User: The target is gamma-aminobutyric acid receptor-associated protein: MKFVYKEEHPFEKRRSEGEKIRKKYPDRVPVIVEKAPKARIGDLDKKKYLVPSDLTVGQFYFLIRKRIHLRAEDALFFFVNNVIPPTSATMGQLYQEHHEEDFFLYIAYSDESVYGL
My starting design is an antibody Fv: VH: QVQLVQSGAEVKKPGASVKVSCKASGYFFRLYAISWVRQAPGQGIEWMGWIDPASGHTNYAQKVQGRVTMTTDRSTSTAYMDLRSLRSDDTAVYYCARADPEMPGDKVVDFGLDVWGQGTTVTVSS VL: DVVMTQSPLSLPVTLGQPASISCRSSQSLVDSDGINYLNWFQQRPGQSPRRLIYKASNRASGVPDRFSGSGSGTDFTLKISRVEAEDVGFYYCMQNFDERPTFGGGTKVEIK

The two are predicted to dock like this:
Amino acid sequence: MKFVYKEEHPFEKRRSEGEKIRKKYPDRVPVIVEKAPKARIGDLDKKKYLVPSDLTVGQFYFLIRKRIHLRAEDALFFFVNNVIPPTSATMGQLYQEHHEEDFFLYIAYSDESVYGL
Amino acid sequence: QVQLVQSGAEVKKPGASVKVSCKASGYFFRLYAISWVRQAPGQGIEWMGWIDPASGHTNYAQKVQGRVTMTTDRSTSTAYMDLRSLRSDDTAVYYCARADPEMPGDKVVDFGLDVWGQGTTVTVSS
Amino acid sequence: DVVMTQSPLSLPVTLGQPASISCRSSQSLVDSDGINYLNWFQQRPGQSPRRLIYKASNRASGVPDRFSGSGSGTDFTLKISRVEAEDVGFYYCMQNFDERPTFGGGTKVEIK
Repeated sequence: MKFVYKEEHPFEKRRSEGEKIRKKYPDRVPVIVEKAPKARIGDLDKKKYLVPSDLTVGQFYFLIRKRIHLRAEDALFFFVNNVIPPTSATMGQLYQEHHEEDFFLYIAYSDESVYGL
Repeated sequence: QVQLVQSGAEVKKPGASVKVSCKASGYFFRLYAISWVRQAPGQGIEWMGWIDPASGHTNYAQKVQGRVTMTTDRSTSTAYMDLRSLRSDDTAVYYCARADPEMPGDKVVDFGLDVWGQGTTVTVSS
Repeated sequence: DVVMTQSPLSLPVTLGQPASISCRSSQSLVDSDGINYLNWFQQRPGQSPRRLIYKASNRASGVPDRFSGSGSGTDFTLKISRVEAEDVGFYYCMQNFDERPTFGGGTKVEIK
């Protein structure tokens, strides 16, 4: 999956920052959230989040829905490594399983259930 | 809707302690840090410290270091600020405010204070 | 701690006219990505503060477009393009560049 954050920030800077965050805030996980390519959905002006490990994916959906001003009927899908994560998983479980070597978890969002469409 | 509702006004004597509560609703309490600030009569706003409900980690302003303790109760979604050894210059309105979980640029934490409680007046007089 | 200095301390204004408030920080508030961690708050008489501007120039939700923020580094400005009666009160800048936010001393806006 493609992330503007990775294009704009060198790996060594991201890794240094992510490692520092994890040491200082061990009960939270750093997350990058970006709109999927070609998605027809509102933009997110804040991309980088520090969220509690025990927050569920479903609770994080609620936060993102509010920030992009979605109506109740509007669809929202998250993608982690091209897969839709279960809403009952915690952000800590998702982070442990899918964080990158820079210590960030990368999540794309879309109005479509298939990434890039 | 998001709200922070604080405990009522307090009148204290010098040397006493005060504990102000701040009950959160309408959002996931552990997601946002809570800052405490105060405003003396006719004066500006002074930051006192913050607490992260997810970890219990705190950071206190130097002027109140050693006299303040900030805690949370996740089961009731309530933050507390306990200020000890009160002096007359502690007379102020005390506010809680929540900090956005967005990380600023290459900085570690953002404490932007997007929602504020209604304030708690604490009067310290002999 | 970062010292925030506001001017003027008092700003009498005429309804319908522009108003401008200055804020200066003792150190730069811009990060390596060009983001300035400077906020503006409004406190109406008898009310809690509310956020008007974040990241130096972004209006918070529900804030009228007559409020705008500008500046970078150490010098920042809040402008009200046409002052309304409801704009009376105190205005504060705040830096959130680090984990120890600090406020300016405030500017009282009142109608002449």
How does it sit?

Reply: All structures and binding outcomes here are computed, not measured. Numbering runs sequentially along each chain; I label antibody residues heavy or light, and unlabelled ones are the target's.

CDR-H3 lies along the target's K48 to L50 strand, with heavy M103 against I21, K48, Y49 and L50, and heavy D100 and E102 pairing with K46. CDR-H1 and CDR-H2 surround R28, while the light chain reaches K13, K24 and Y25.

User: Heavy S55 in CDR-H2 rests against D27. If heavy S55L were made, would binding suffer?

Reply: Yes, predicted binding suffers. The candidate has no reliable placement, so I can only infer that a bulky hydrophobe sits poorly beside that acid.

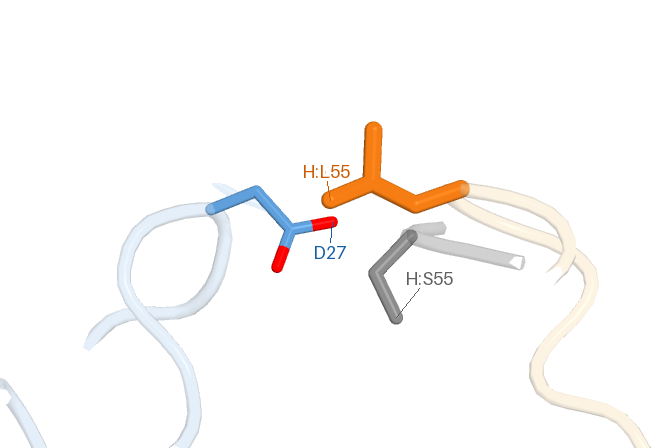
Heavy S55L near target D27, with the old side chain gray, the new one orange and target residues blue. Here and below, any dashes link polar atoms that lie close in one sampled model; the text goes by what most predictions agree on, which may be fewer bonds.

User: Heavy L31 in CDR-H1 touches V51 and L63, and its backbone hydrogen-bonds to R28. Should I expect heavy L31D to boost binding?

Reply: No, expect a large decline. No dependable pose emerges, probably because burying a charge among hydrophobic side chains is costly.

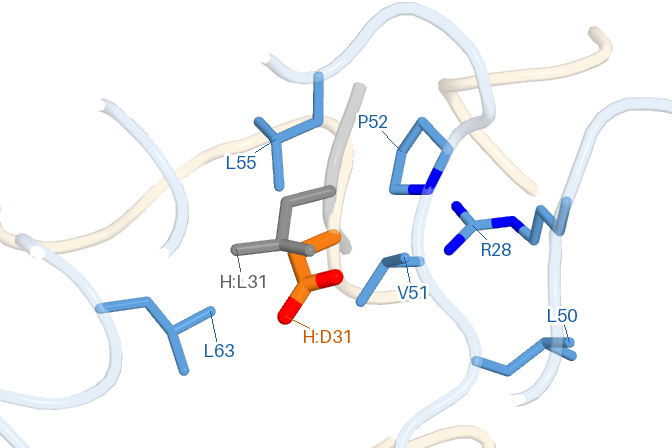
Heavy L31D with target R28, L50, V51, P52, L55 and L63.

User: Heavy R30 pairs with D54 and hydrogen-bonds to Q59 and, through its backbone, R28. Light S32 in CDR-L1 hydrogen-bonds to K13. Would heavy R30G + light S32D bind any differently?

Reply: Yes, far more strongly in the prediction, and this becomes the template. Heavy G30 keeps only the backbone bond, while heavy F28 shifts from F62 to P52. Light D32 forms a salt bridge with K13, despite acidic E17 nearby. A freer loop or the new charge pair could be responsible; neither mutation is tested alone.

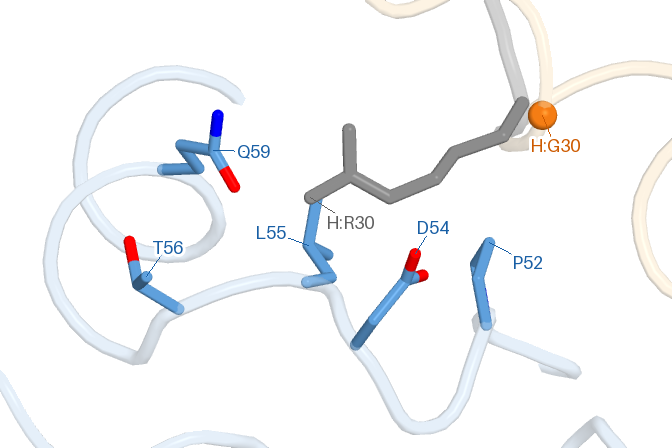
Heavy R30G with target P52, D54, L55, T56 and Q59.

User: Heavy P101 in CDR-H3 now makes a backbone hydrogen bond to K46. Is complex formation favoured or disfavoured by heavy P101I?

Reply: Favoured, as modelled, so it joins the template. Isoleucine keeps that bond and also leans on L50, and this added hydrophobic contact likely explains the gain.

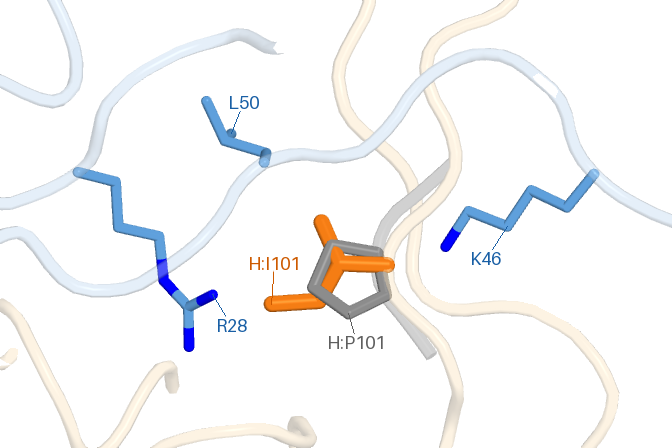
Heavy P101I with target R28, K46 and L50.

User: Heavy D106 in CDR-H3 lies against E17 and K20, forming a salt bridge with the lysine. Say whether heavy D106E hurts or helps.

Reply: It hurts predicted binding. Glutamate keeps the bridge and hydrogen-bonds to S16, but no longer nestles against E17 and K20. The longer side chain may fit this helix less snugly in this template.

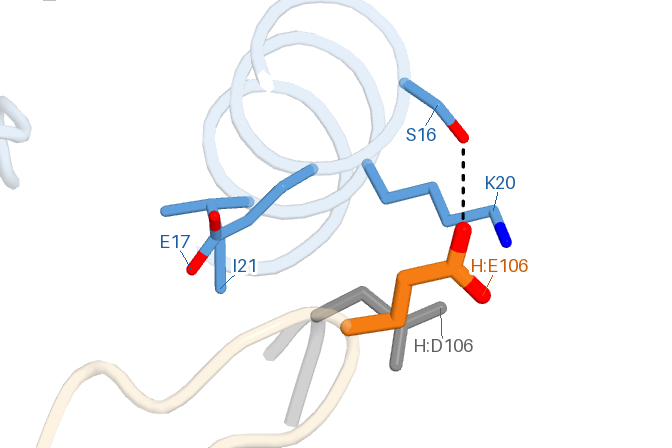
Heavy D106E with target S16, E17, K20 and I21.

User: Heavy I101 contacts K46 and L50, and framework residue light Y54 grazes D45. Would binding suffer with heavy I101H + light Y54G?

Reply: Yes, it is predicted to. Histidine retains the backbone bond to K46 but loses L50, and glycine makes no lasting contact. That fits a hydrophobic preference at heavy 101, though either mutation could be responsible.

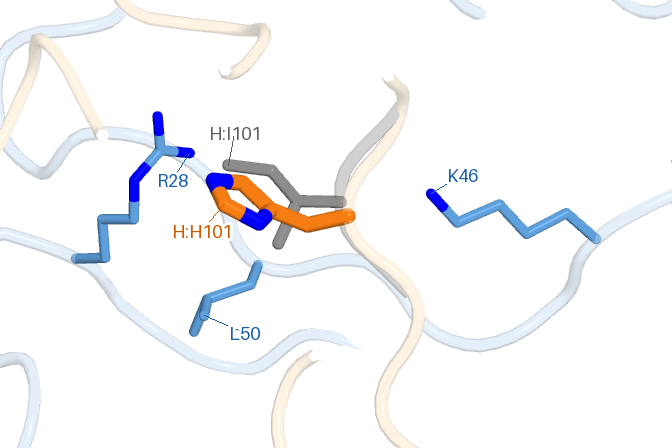
Heavy I101H with target R28, K46 and L50.

User: Heavy H57 in CDR-H2 touches K24 and Y25, hydrogen-bonding to the tyrosine. Should I expect a boost from heavy H57V?

Reply: No, expect essentially no change, so the template stays. Valine touches only Y25, suggesting that the hydrogen bond is dispensable.

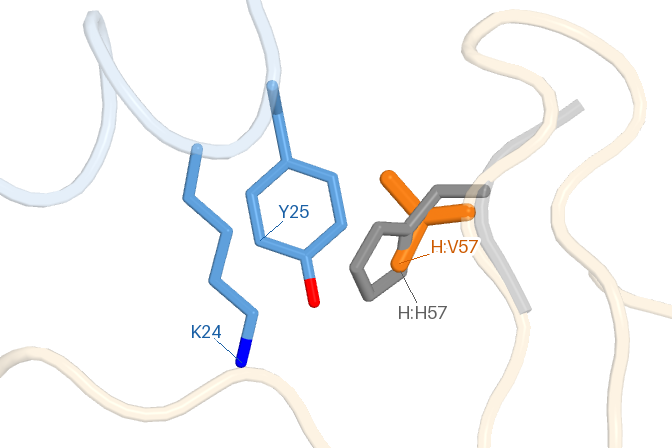
Heavy H57V with target K24 and Y25.

User: Heavy D100 in CDR-H3 rests on K46 and pairs with both K46 and R67. Would heavy H57V + heavy D100E bind differently from the template?

Reply: No, the prediction is about the same, and neither is kept. Valine again meets Y25, and glutamate preserves both salt bridges, so charge seems to matter more than length at heavy 100.

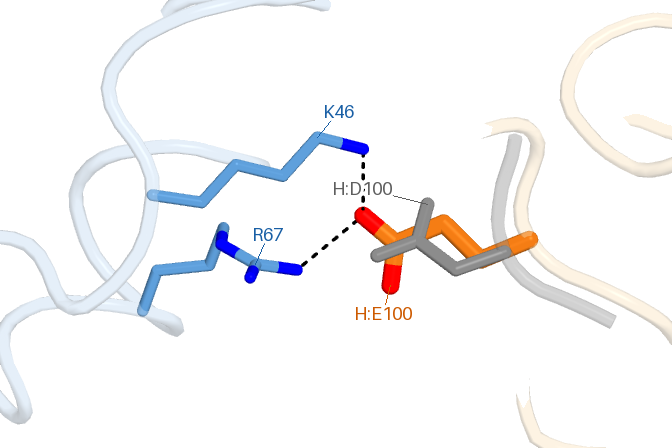
Heavy D100E with target K46 and R67.

User: Heavy H57 still meets K24 and Y25, and heavy D106 meets E17 and K20. Light I35 in CDR-L1 and light N96 in CDR-L3 make no stable contact. Is the complex favoured by heavy H57V + heavy D106E + light I35D + light N96S?

Reply: It is predicted to be favoured, and all four enter the template. Heavy V57 touches Y25, and heavy E106 now lies against E17 and K20 with its bridge intact. Neither new light residue engages the target, and light E99 loses its bridge to K24. Individually, the heavy mutations are neutral and harmful respectively, so the contacts don't explain this gain.

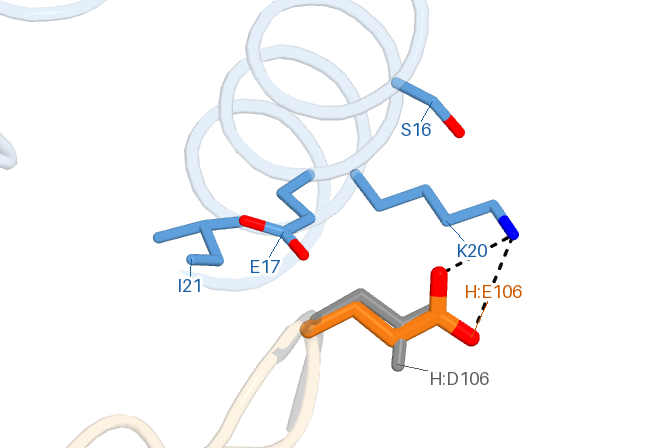
Heavy D106E with target S16, E17, K20 and I21.

User: Heavy G30 and L31 bond to R28 through their backbones, the leucine also touching L63. In CDR-H2, heavy W50 contacts Y25 and heavy D52 pairs with R28. Does heavy G30I + heavy L31V + heavy W50L + heavy D52W hurt or help?

Reply: It hurts predicted binding badly. Heavy I30 and V31 keep their backbone bonds and reach L55, but heavy L50 loses Y25. Heavy W52 touches Y25 and R28 without a salt bridge. Losing that bridge is a plausible cause, though four mutations share the blame.

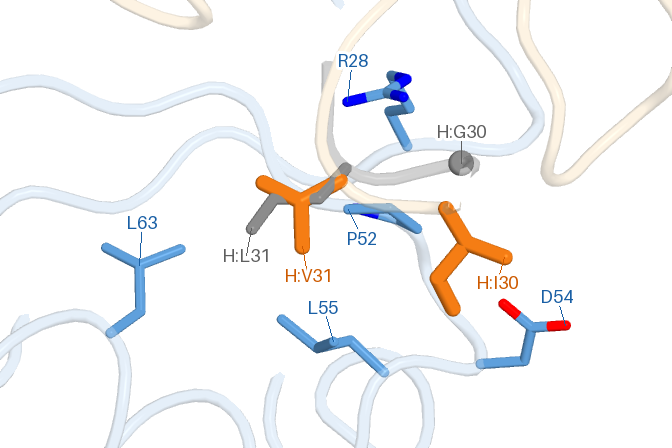
Heavy L31V and heavy G30I with target R28, P52, D54, L55 and L63.

User: If heavy D52K alone were made, at that aspartate paired with R28, would binding suffer?

Reply: Yes, severely in the prediction, with no trustworthy pose. Lysine presumably turns attraction to R28 into repulsion.

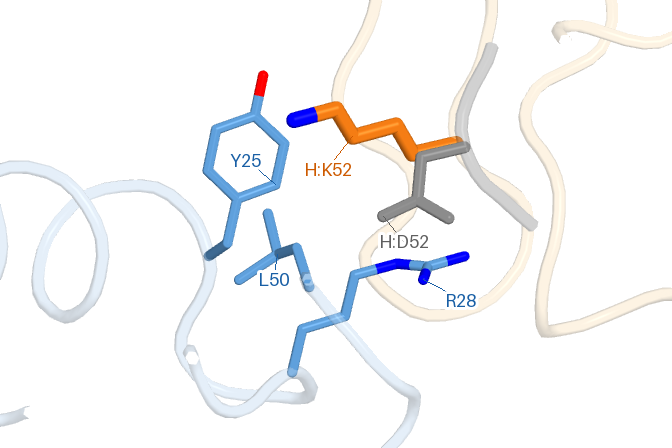
Heavy D52K laid onto the earlier design's pose, with target Y25, R28 and L50.

User: Heavy D100 pairs with K46 and R67, and light D32 with K13. Should I expect heavy D100Y + light D32Y to boost binding?

Reply: No, expect a decline. Heavy Y100 finds no steady partner, while light Y32 touches H9 and hydrogen-bonds to K48. These contacts apparently cannot replace the salt bridges, though the two losses can't be separated.

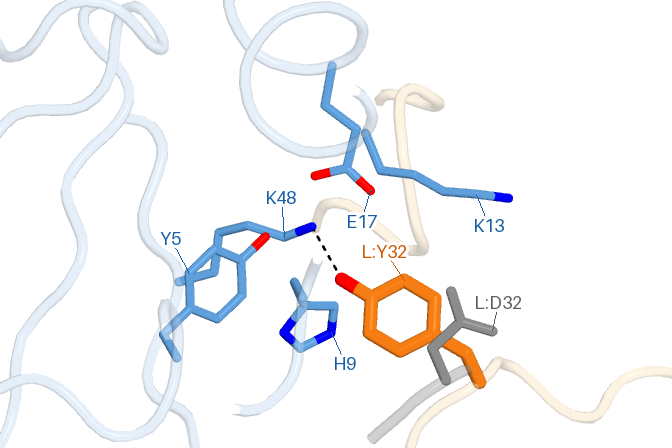
Light D32Y with target Y5, H9, K13, E17 and K48.

User: Heavy F28 in CDR-H1 covers P52, L55 and Q59. Heavy L31 meets R28 and L63, heavy D52 pairs with R28, and heavy S55 skims Y25 and D27. Would heavy F28M + heavy L31P + heavy D52E + heavy S55K change binding?

Reply: Yes, it is modelled as far weaker, without a credible placement. Proline lacks a backbone NH and may distort CDR-H1, while lysine brings positive charge near R28, but no single cause is isolated.

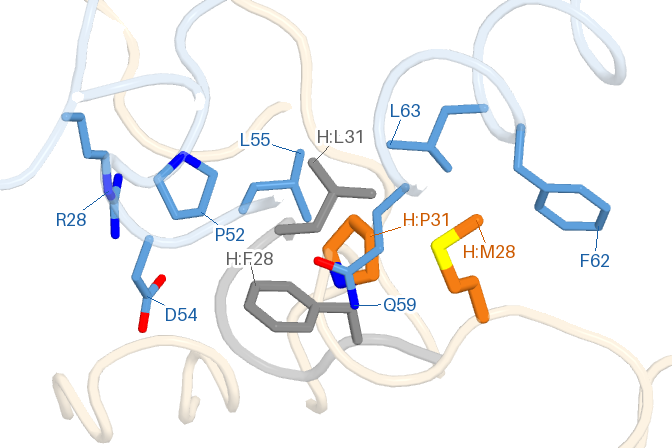
Heavy L31P and heavy F28M with target R28, P52, D54, L55, Q59, F62 and L63.

User: Heavy G30 has its backbone bond to R28, and light E99 in CDR-L3 only brushes K24. Is the complex favoured or disfavoured by heavy G30A + light E99D?

Reply: Neither, by prediction, so the template stands. Alanine keeps the bond and aspartate makes no lasting contact. Heavy 30 evidently need not be glycine.

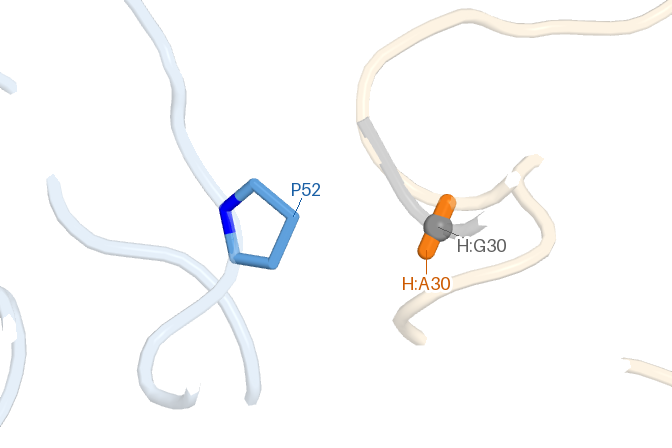
Heavy G30A with target P52.

User: Say whether heavy F28L, replacing the ring against P52, L55 and Q59, hurts or helps.

Reply: Neither; predicted binding holds, and the template is unchanged. Leucine retains only Q59, and heavy L31 loses its bond to R28. Light E99 regains its bridge to K24, which may compensate.

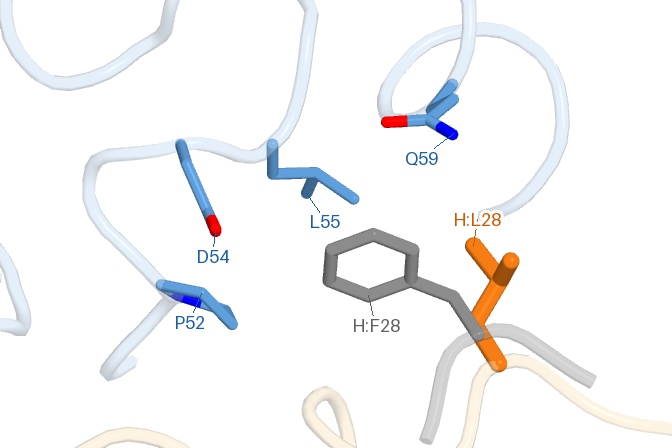
Heavy F28L with target P52, D54, L55 and Q59.

User: Besides heavy F28 on that patch, heavy V108 in CDR-H3 touches Y25 and L50, light D32 pairs with K13, and light Y54 now hydrogen-bonds to D45. Would binding suffer with heavy F28K + heavy V108A + light D32E + light Y54F?

Reply: Yes, the prediction worsens. Heavy K28 keeps only L55, heavy A108 loses L50, and light F54, lacking the hydroxyl, loses D45. Light E32 keeps K13 and adds H9, so the other three look likelier causes.

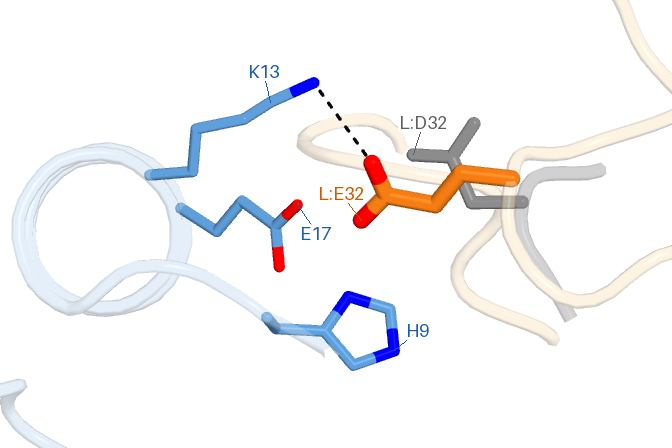
Light D32E with target H9, K13 and E17.

User: Heavy Y32 in CDR-H1 makes only glancing contact with R28 and L63. Should I expect heavy Y32A to boost binding?

Reply: No, expect a steep decline. Alanine still grazes R28, and the contacts don't explain so large a loss. The ring may support the surrounding loops.

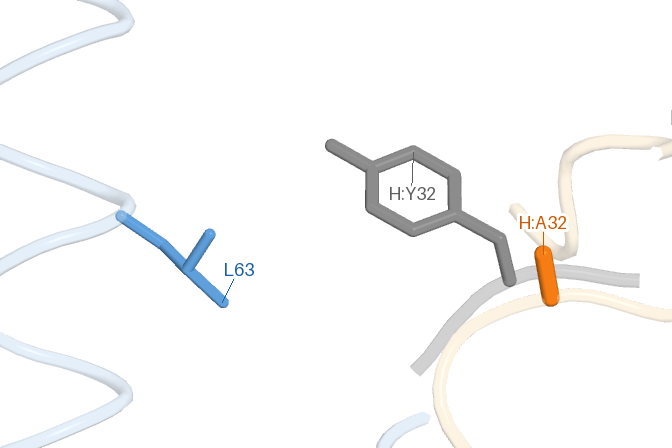
Heavy Y32A with target L63.

User: Which design comes out best overall?

Reply: The last template, with a confidently modelled interface and far better predicted binding than the start. It carries heavy R30G + H57V + P101I + D106E and light S32D + I35D + N96S: VH: QVQLVQSGAEVKKPGASVKVSCKASGYFFGLYAISWVRQAPGQGIEWMGWIDPASGVTNYAQKVQGRVTMTTDRSTSTAYMDLRSLRSDDTAVYYCARADIEMPGEKVVDFGLDVWGQGTTVTVSS VL: DVVMTQSPLSLPVTLGQPASISCRSSQSLVDDDGDNYLNWFQQRPGQSPRRLIYKASNRASGVPDRFSGSGSGTDFTLKISRVEAEDVGFYYCMQSFDERPTFGGGTKVEIK

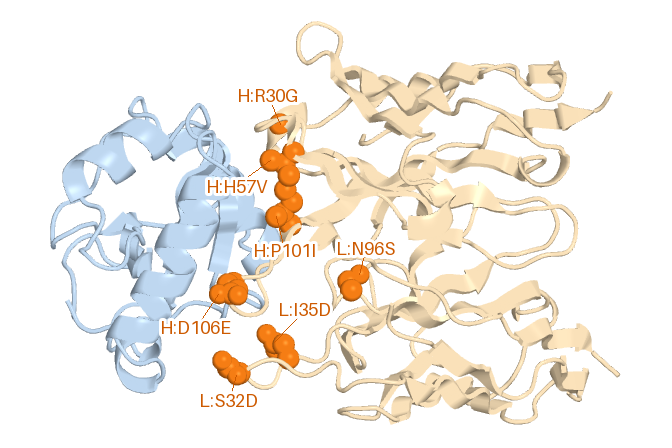
The final complex, target pale blue and binder pale orange, with side chains that differ from the start as orange spheres.

User: What does this target want from a binder?

Reply: The predictions favour acids facing its basic residues: heavy D52 at R28, aspartate or glutamate at heavy 100 for K46 and R67, heavy E102 at K46, an acid at heavy 106 for K20, and probably light D32 at K13.

They also favour hydrophobic contact from heavy L31 at L63 and heavy I101 at L50. Heavy M103, V108 and W50 cover the surface around I21, Y25 and L50, though none is tested alone. Heavy 30 does well small, heavy 28 accepts phenylalanine or leucine, and heavy 57 histidine or valine.

They argue against an acid at heavy 31, a positive charge at heavy 52, leucine at heavy 55, and removing the ring of heavy Y32, however little of the target it touches.